# Substitutions in an antibody Fv against a bacterial toxin

A tyrosine stood out at this site on a bacterial toxin, on a strand that ran from a pair of leucines to an aspartate. Nonpolar side chains lined the neighboring strands, and a nearby helix mixed nonpolar residues with lysine.

Target: MEKKDIDKPEKSNTIVYTIRWNPTKSARLKRIRGVSFEEIIHTKLLYICDHPSRNDQQVFIFDYKGYIWAVPFVIDSEGIFLKTLYPSRKFKKIYKKG

Starting Fv: VH: EVQLVQSGAEVKKPGESLKISCKGSGYTFSDGVIGWVRQMPGKGLEWMGDIILPLDQTYYSEKFKVQVTISADKSISTAYLQWSSLKASDTAMYYCARTSLDNLIAGAYWGQGTLVTVSS VL: DIVMTQTPLSLSVTPGQPASISCRSSQSLLPLPNYNSAHWYLQKPGQSPQLLIYEASNRFEGVPDRFSGSGSGTDFTLKISRVEAEDVGVYYCMQFFLKPRTFGQGTKVEIK

This is the structural model for those sequences.
Amino acid sequence: MEKKDIDKPEKSNTIVYTIRWNPTKSARLKRIRGVSFEEIIHTKLLYICDHPSRNDQQVFIFDYKGYIWAVPFVIDSEGIFLKTLYPSRKFKKIYKKG
Amino acid sequence: EVQLVQSGAEVKKPGESLKISCKGSGYTFSDGVIGWVRQMPGKGLEWMGDIILPLDQTYYSEKFKVQVTISADKSISTAYLQWSSLKASDTAMYYCARTSLDNLIAGAYWGQGTLVTVSS
Amino acid sequence: DIVMTQTPLSLSVTPGQPASISCRSSQSLLPLPNYNSAHWYLQKPGQSPQLLIYEASNRFEGVPDRFSGSGSGTDFTLKISRVEAEDVGVYYCMQFFLKPRTFGQGTKVEIK
Repeated sequence: MEKKDIDKPEKSNTIVYTIRWNPTKSARLKRIRGVSFEEIIHTKLLYICDHPSRNDQQVFIFDYKGYIWAVPFVIDSEGIFLKTLYPSRKFKKIYKKG
Repeated sequence: EVQLVQSGAEVKKPGESLKISCKGSGYTFSDGVIGWVRQMPGKGLEWMGDIILPLDQTYYSEKFKVQVTISADKSISTAYLQWSSLKASDTAMYYCARTSLDNLIAGAYWGQGTLVTVSS
Repeated sequence: DIVMTQTPLSLSVTPGQPASISCRSSQSLLPLPNYNSAHWYLQKPGQSPQLLIYEASNRFEGVPDRFSGSGSGTDFTLKISRVEAEDVGVYYCMQFFLKPRTFGQGTKVEIK
């Protein structure tokens, strides 16, 4: 068995999911919607589900600042790429019950 | 106490339809998520899909998406797993499990299982 | 699909001795800074699975203190500080992050 990787700086041989996004969009979302990707990913995750209309996307559901936030994402070769974020009245009815 | 009670064992022939049930009690049924898990004889556990009851939305493993239908009737606190045409390879134990929507406490409570046997 | 690999697949333990079960994921299970998507279940002989540990280290209500979980990323461990006769069965780790949600192949624990 050849150990070719021994002789060079080790890059990860395990797929590591990193979380990425467009920084310009994150700044715009903070300005327009009051929440950035940088802050939302450190908040309370409630669920992970399919995107309601996009078959290739999944959605993180967060509880933050009195709202339930949906954060659509895709998975690519580098890990998780966050598409956008929005407050969700549909999910607020579910997660703020009782 | 939270309970999930499943319908009884089934013996079927290939090509027949089947609908098995999972009735929840001791909590507000419509607030939760019911998932279905398959265990083939002598094998481990396989997640098949969930129904998110407040939304009436399903979330399937792609392996099972065209093979089964997950549904619910909230008026009688019951979730269902359904085949339109059974195959011998569907012989397995099927469990329902409740996942909490408050935190990702996956499979906090489980039904007793429904053994489905499909043989010629 | 994320593959969850358990070791050992079988374990014989004298009552009162500790036990340790490892689970390794093919991909990191730390998709968010404060979320760890690994869970542990016990299926006793002839019974349904029951939740022991959620999010790698949180003991579910009613689970005895002798059970503990640790790990993050790709490597997770379930420990039983003192195995009792009622602890026999098959232990499964599970990832609850990516579709399809996947279980490890199971670790059978027996009393010797």

All structures and outcomes here were computed, and none was checked by experiment. Numbering is sequential along each chain and follows no antibody scheme. Binder residues are marked VH or VL, and all others are the target's. The parent sequence means the best design so far.

Trial 1. The substitution was F to Q at position 97 of VL, in CDR-L3, where the ring lay against target Y17 and I80. The predicted hold on the target became far looser. The variant could not be placed reliably, but a polar amide was probably a poor replacement for a ring on this nonpolar surface.

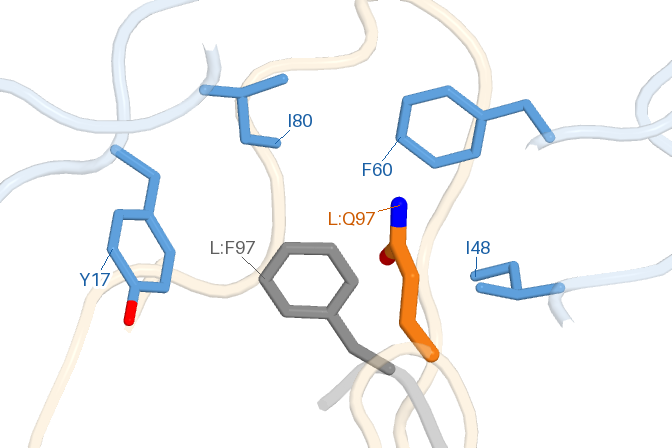
VL F97Q is shown near target Y17, I48, F60 and I80, with the old side chain gray, the new one orange and target residues blue. Only one of the repeated predictions is pictured each time, with dashes for its possible hydrogen bonds; the text follows the consensus of the predictions, so the two can differ.

Trial 2. In CDR-L1, VL received S to D at position 28 and P to D at position 31. The serine had shared a backbone hydrogen bond with target I15, while the proline grazed I19 and I80. Of the two designs, the parent sequence was by far the better predicted binder. No dependable structure emerged. Placing charges beside nonpolar residues or losing proline's rigidity could have been responsible.

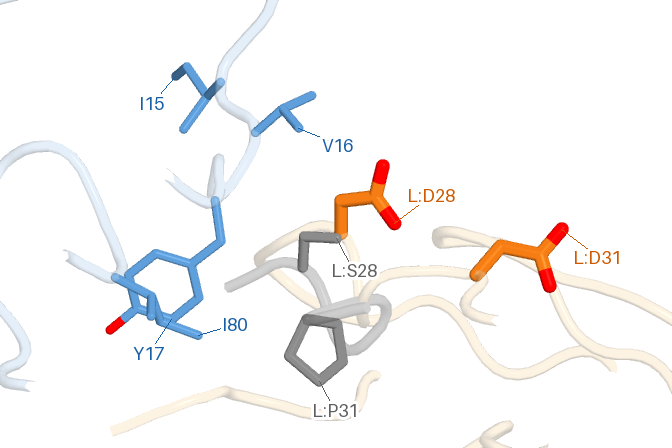
VL S28D and P31D are shown with target I15, V16, Y17 and I80.

Trial 3. Q to L at position 27 of VL replaced a CDR-L1 glutamine that touched and hydrogen-bonded to target Y17. Set against the parent sequence, the variant was about equal in predicted binding and was not kept. The leucine rested on I15, and VL F97 reached I48, so nonpolar contact may have offset the lost bond.

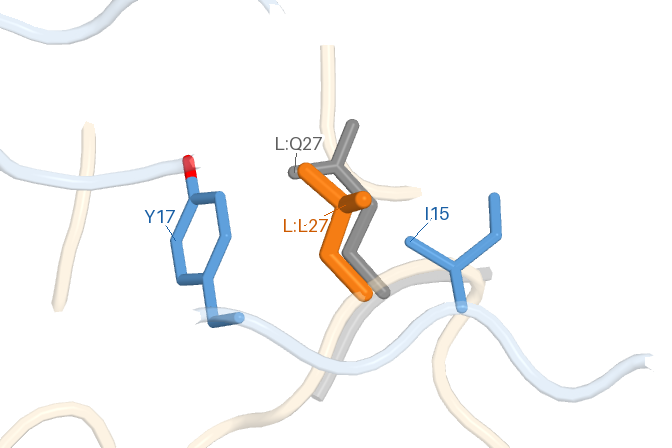
VL Q27L is shown with target I15 and Y17.

Trial 4. R to L at position 101 of VL removed a CDR-L3 side chain that hydrogen-bonded to the backbone of target I48. With this engineered in, the target was expected to find the Fv a looser partner. Its placement was uncertain, but leucine's inability to supply that bond was a plausible cause.

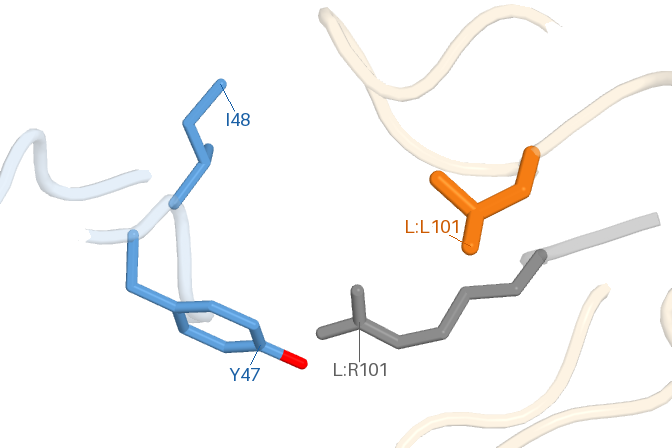
VL R101L is shown with target Y47 and I48.

Trial 5. D to E at position 102 of VH accompanied R to M at position 101 of VL. The CDR-H3 aspartate had brushed target K44 and L46, and the arginine had bonded to I48. Introduced together, they were a setback for predicted binding. The geometry was unresolved, though arginine loss, shared with trial 4, was the simpler suspect.

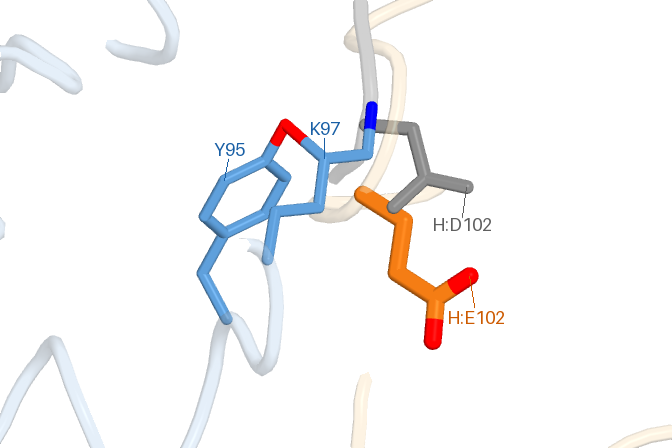
VH D102E is shown with target Y95 and K97.

Trial 6. Q to E at position 57 of VH came with K to R at position 99 of VL. The CDR-H2 glutamine had no consistent partner, and the CDR-L3 lysine formed a salt bridge with target D50. Predicted affinity improved, and the variant became the parent sequence. The arginine kept that bridge, the glutamate formed another with K90, and VL P31 reached F60. Better charge pairing may have helped, but neither substitution was tested alone.

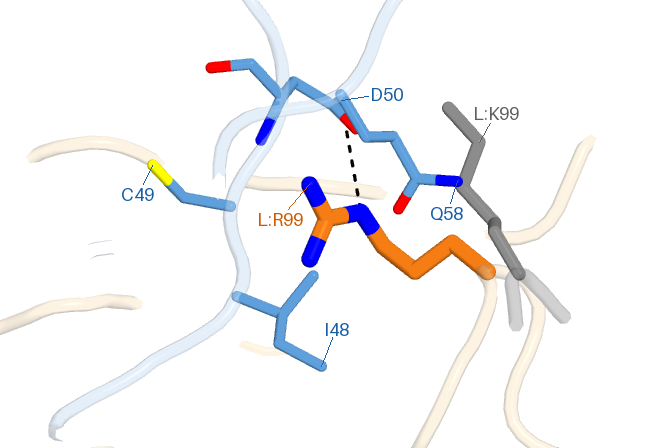
VL K99R is shown with target I48, C49, D50 and Q58.

Trial 7. The substitutions were E to M at position 57 of VH and F to R at position 97 of VL. The glutamate had paired with target K90, and the ring by now sat among I48, F60, F73, I75 and I80. The modelled hold loosened greatly, leaving no trustworthy structure. A charge in that hydrophobic pocket was probably costly, perhaps compounded by the lost salt bridge.

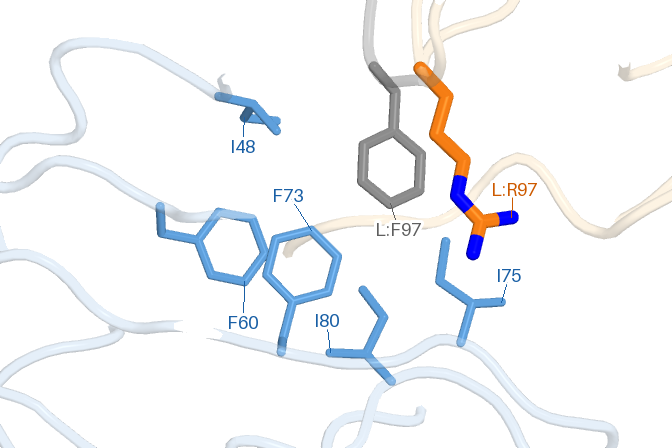
VL F97R is shown with target I48, F60, F73, I75 and I80.

Trial 8. The same bridging glutamate and pocket-filling ring underwent E to Q at position 57 of VH and F to L at position 97 of VL. Of the two designs, the parent sequence was much the better predicted binder. New contacts could not be assigned. Leucine, although nonpolar, may have underfilled the pocket, but the VH substitution could also have contributed.

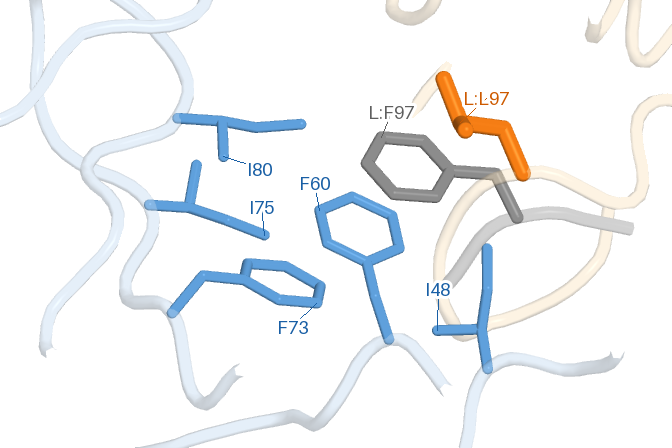
VL F97L is shown with target I48, F60, F73, I75 and I80.

Trial 9. P to W at position 54 of VH was paired with Y to M at position 35 of VL. The CDR-H2 proline had rested on target I94, and the CDR-L1 tyrosine on L45 and I48. Against the parent sequence, computed binding was far inferior. With no reliable complex to inspect, crowding at the helix and loss of the tyrosine ring both remained possible causes.

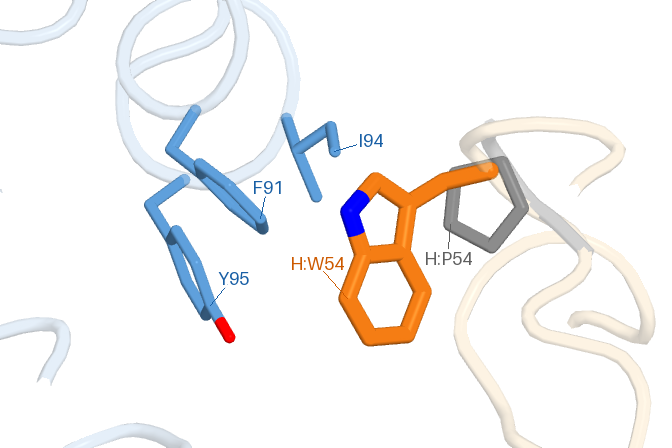
VH P54W, laid onto the parent sequence's pose, is shown with target F91, I94 and Y95.

Trial 10. S to L at position 37 of VL enlarged a CDR-L1 residue that had no lasting target contact. The target was predicted to find this Fv a tighter partner, and the leucine was carried forward. It only grazed I48, while VL Y35 gained a hydrogen bond to the backbone of L45, and VH L104 and VL P33 lost some packing. The benefit may have come indirectly, through a resettled loop.

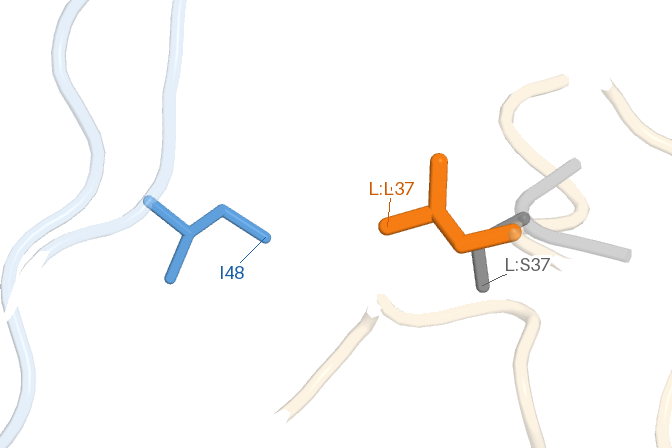
VL S37L is shown with target I48.

Trial 11. L to M at position 55 of VH joined R to Y at position 99 of VL. The CDR-H2 leucine had touched target K90, F91 and I94, and the arginine at this stage hydrogen-bonded to Y47. The pair was an improvement for predicted binding, and both were kept. The methionine lay against F91 with a backbone hydrogen bond to K90, and the tyrosine covered C49 and D50. VH D50 and VH I52 also engaged target Y47, suggesting a better seating of CDR-H2.

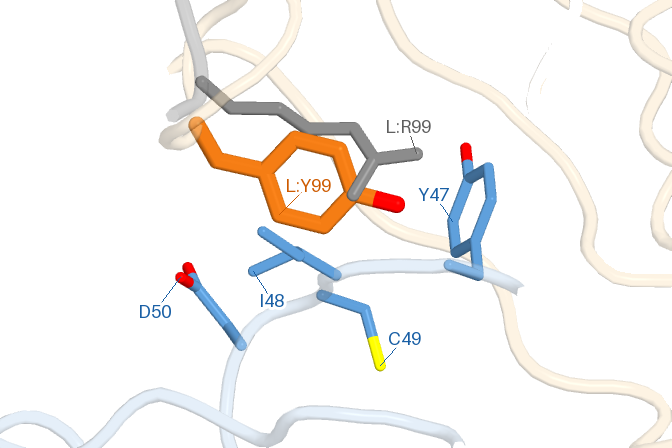
VL R99Y is shown with target Y47, I48, C49 and D50.

Trial 12. VL received Y to R at position 99 and R to Y at position 101. The tyrosine had covered target C49 and D50, and the arginine had hydrogen-bonded to Y47 and the I48 backbone. Predicted affinity was roughly retained, and the parent sequence stayed. The new tyrosine only skimmed Y47 and I48, but the new arginine bonded to Y47 and VH D31 formed a salt bridge with K97, possibly compensating.

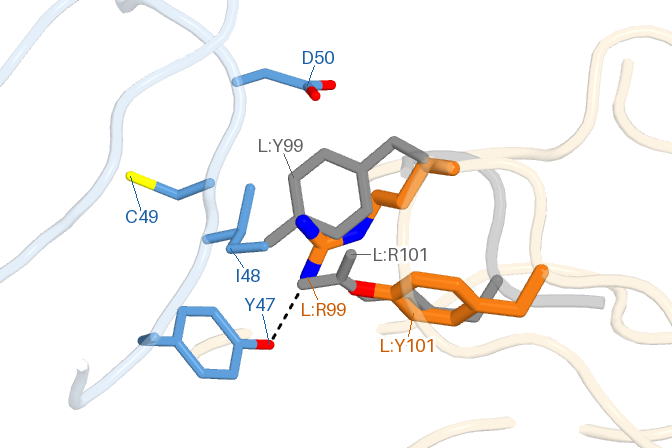
VL Y99R and R101Y are shown with target Y47, I48, C49 and D50.

Trial 13. The substitutions were L to V at position 104 of VH and L to I at position 32 of VL. The CDR-H3 leucine had lain along target L45, L46 and Y47, and the CDR-L1 leucine among I41, L45, F60 and F62. The predicted hold was neither clearly tighter nor looser, and the pair was not kept. Valine lost Y47, while isoleucine traded I41 for I19. Both patches apparently tolerated similar aliphatic shapes.

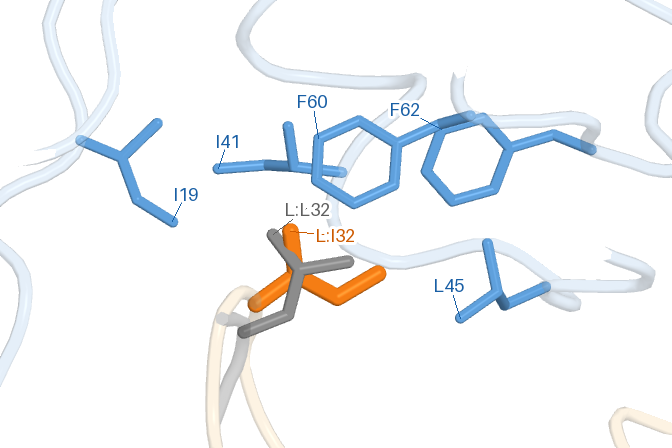
VL L32I is shown with target I19, I41, L45, F60 and F62.

Trial 14. M to L at position 55 of VH came with R to Y at position 101 of VL. The methionine had contacted target K90 and F91, and the arginine Y47 and I48. Of the two designs, the parent sequence was predicted to bind far better. Leucine touched K90, F91 and I94 without the backbone bond, tyrosine scarcely reached I48, and VH V33 and VH D50 lost contact with Y47. Unlike in trial 12, no arginine at VL position 99 was available to compensate, which may have mattered.

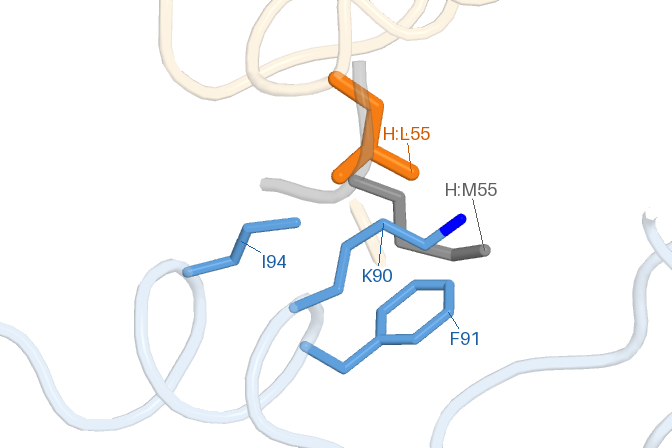
VH M55L is shown with target K90, F91 and I94.

Trial 15. M to L at position 55 of VH was made alone, replacing the partner of target K90 and F91. Set against the parent sequence, its predicted binding was inferior. Leucine again met the helix without the backbone bond, and VH D50 and VH I52 let go of Y47. Methionine seemed to seat the loop better, and the larger loss in trial 14 implied a further cost from replacing VL R101.

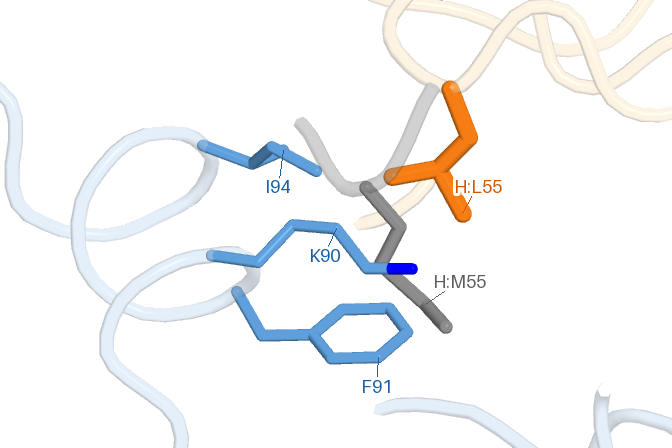
VH M55L is shown beside target K90, F91 and I94.

The best design came from trial 11 and was predicted to bind far better than the start, with a confidently modelled interface. Its substitutions gave it VH M55, VH E57, VL L37 and VL Y99.

Final Fv: VH: EVQLVQSGAEVKKPGESLKISCKGSGYTFSDGVIGWVRQMPGKGLEWMGDIILPMDETYYSEKFKVQVTISADKSISTAYLQWSSLKASDTAMYYCARTSLDNLIAGAYWGQGTLVTVSS VL: DIVMTQTPLSLSVTPGQPASISCRSSQSLLPLPNYNLAHWYLQKPGQSPQLLIYEASNRFEGVPDRFSGSGSGTDFTLKISRVEAEDVGVYYCMQFFLYPRTFGQGTKVEIK

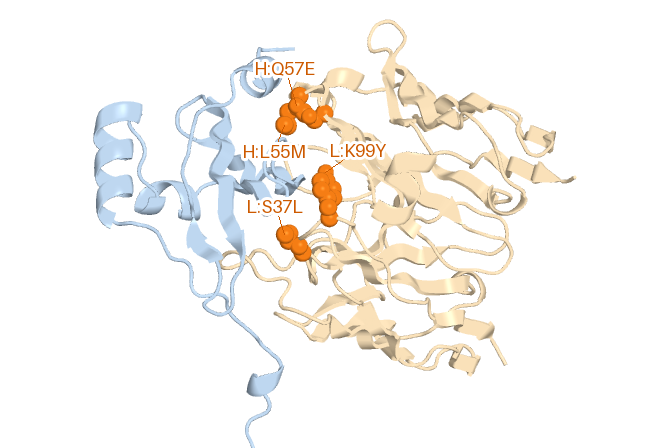
The final complex is shown with the target pale blue, the binder pale orange and side chains that differ from the start as orange spheres.

The predictions favored a binder that surrounded target Y47, with nonpolar packing from VH V33, VH I52, VH L104 and VL F96 and hydrogen bonds from VH D50 and VL R101. They favored phenylalanine at VL 97 for the hydrophobic pocket, methionine over leucine at VH 55 against the helix, and leucine over serine at VL 37. Similar aliphatic side chains served about equally at VL 32 and VH 104. VH E57 and VL Y99 arrived only in paired substitutions, and the glutamate ended up against P52 instead of K90, so their own contributions remained uncertain.

The predictions argued against replacing VL F97, putting aspartates at both VL 28 and VL 31, combining tryptophan at VH 54 with methionine at VL 35, or removing VL R101 without a compensating hydrogen bond donor nearby.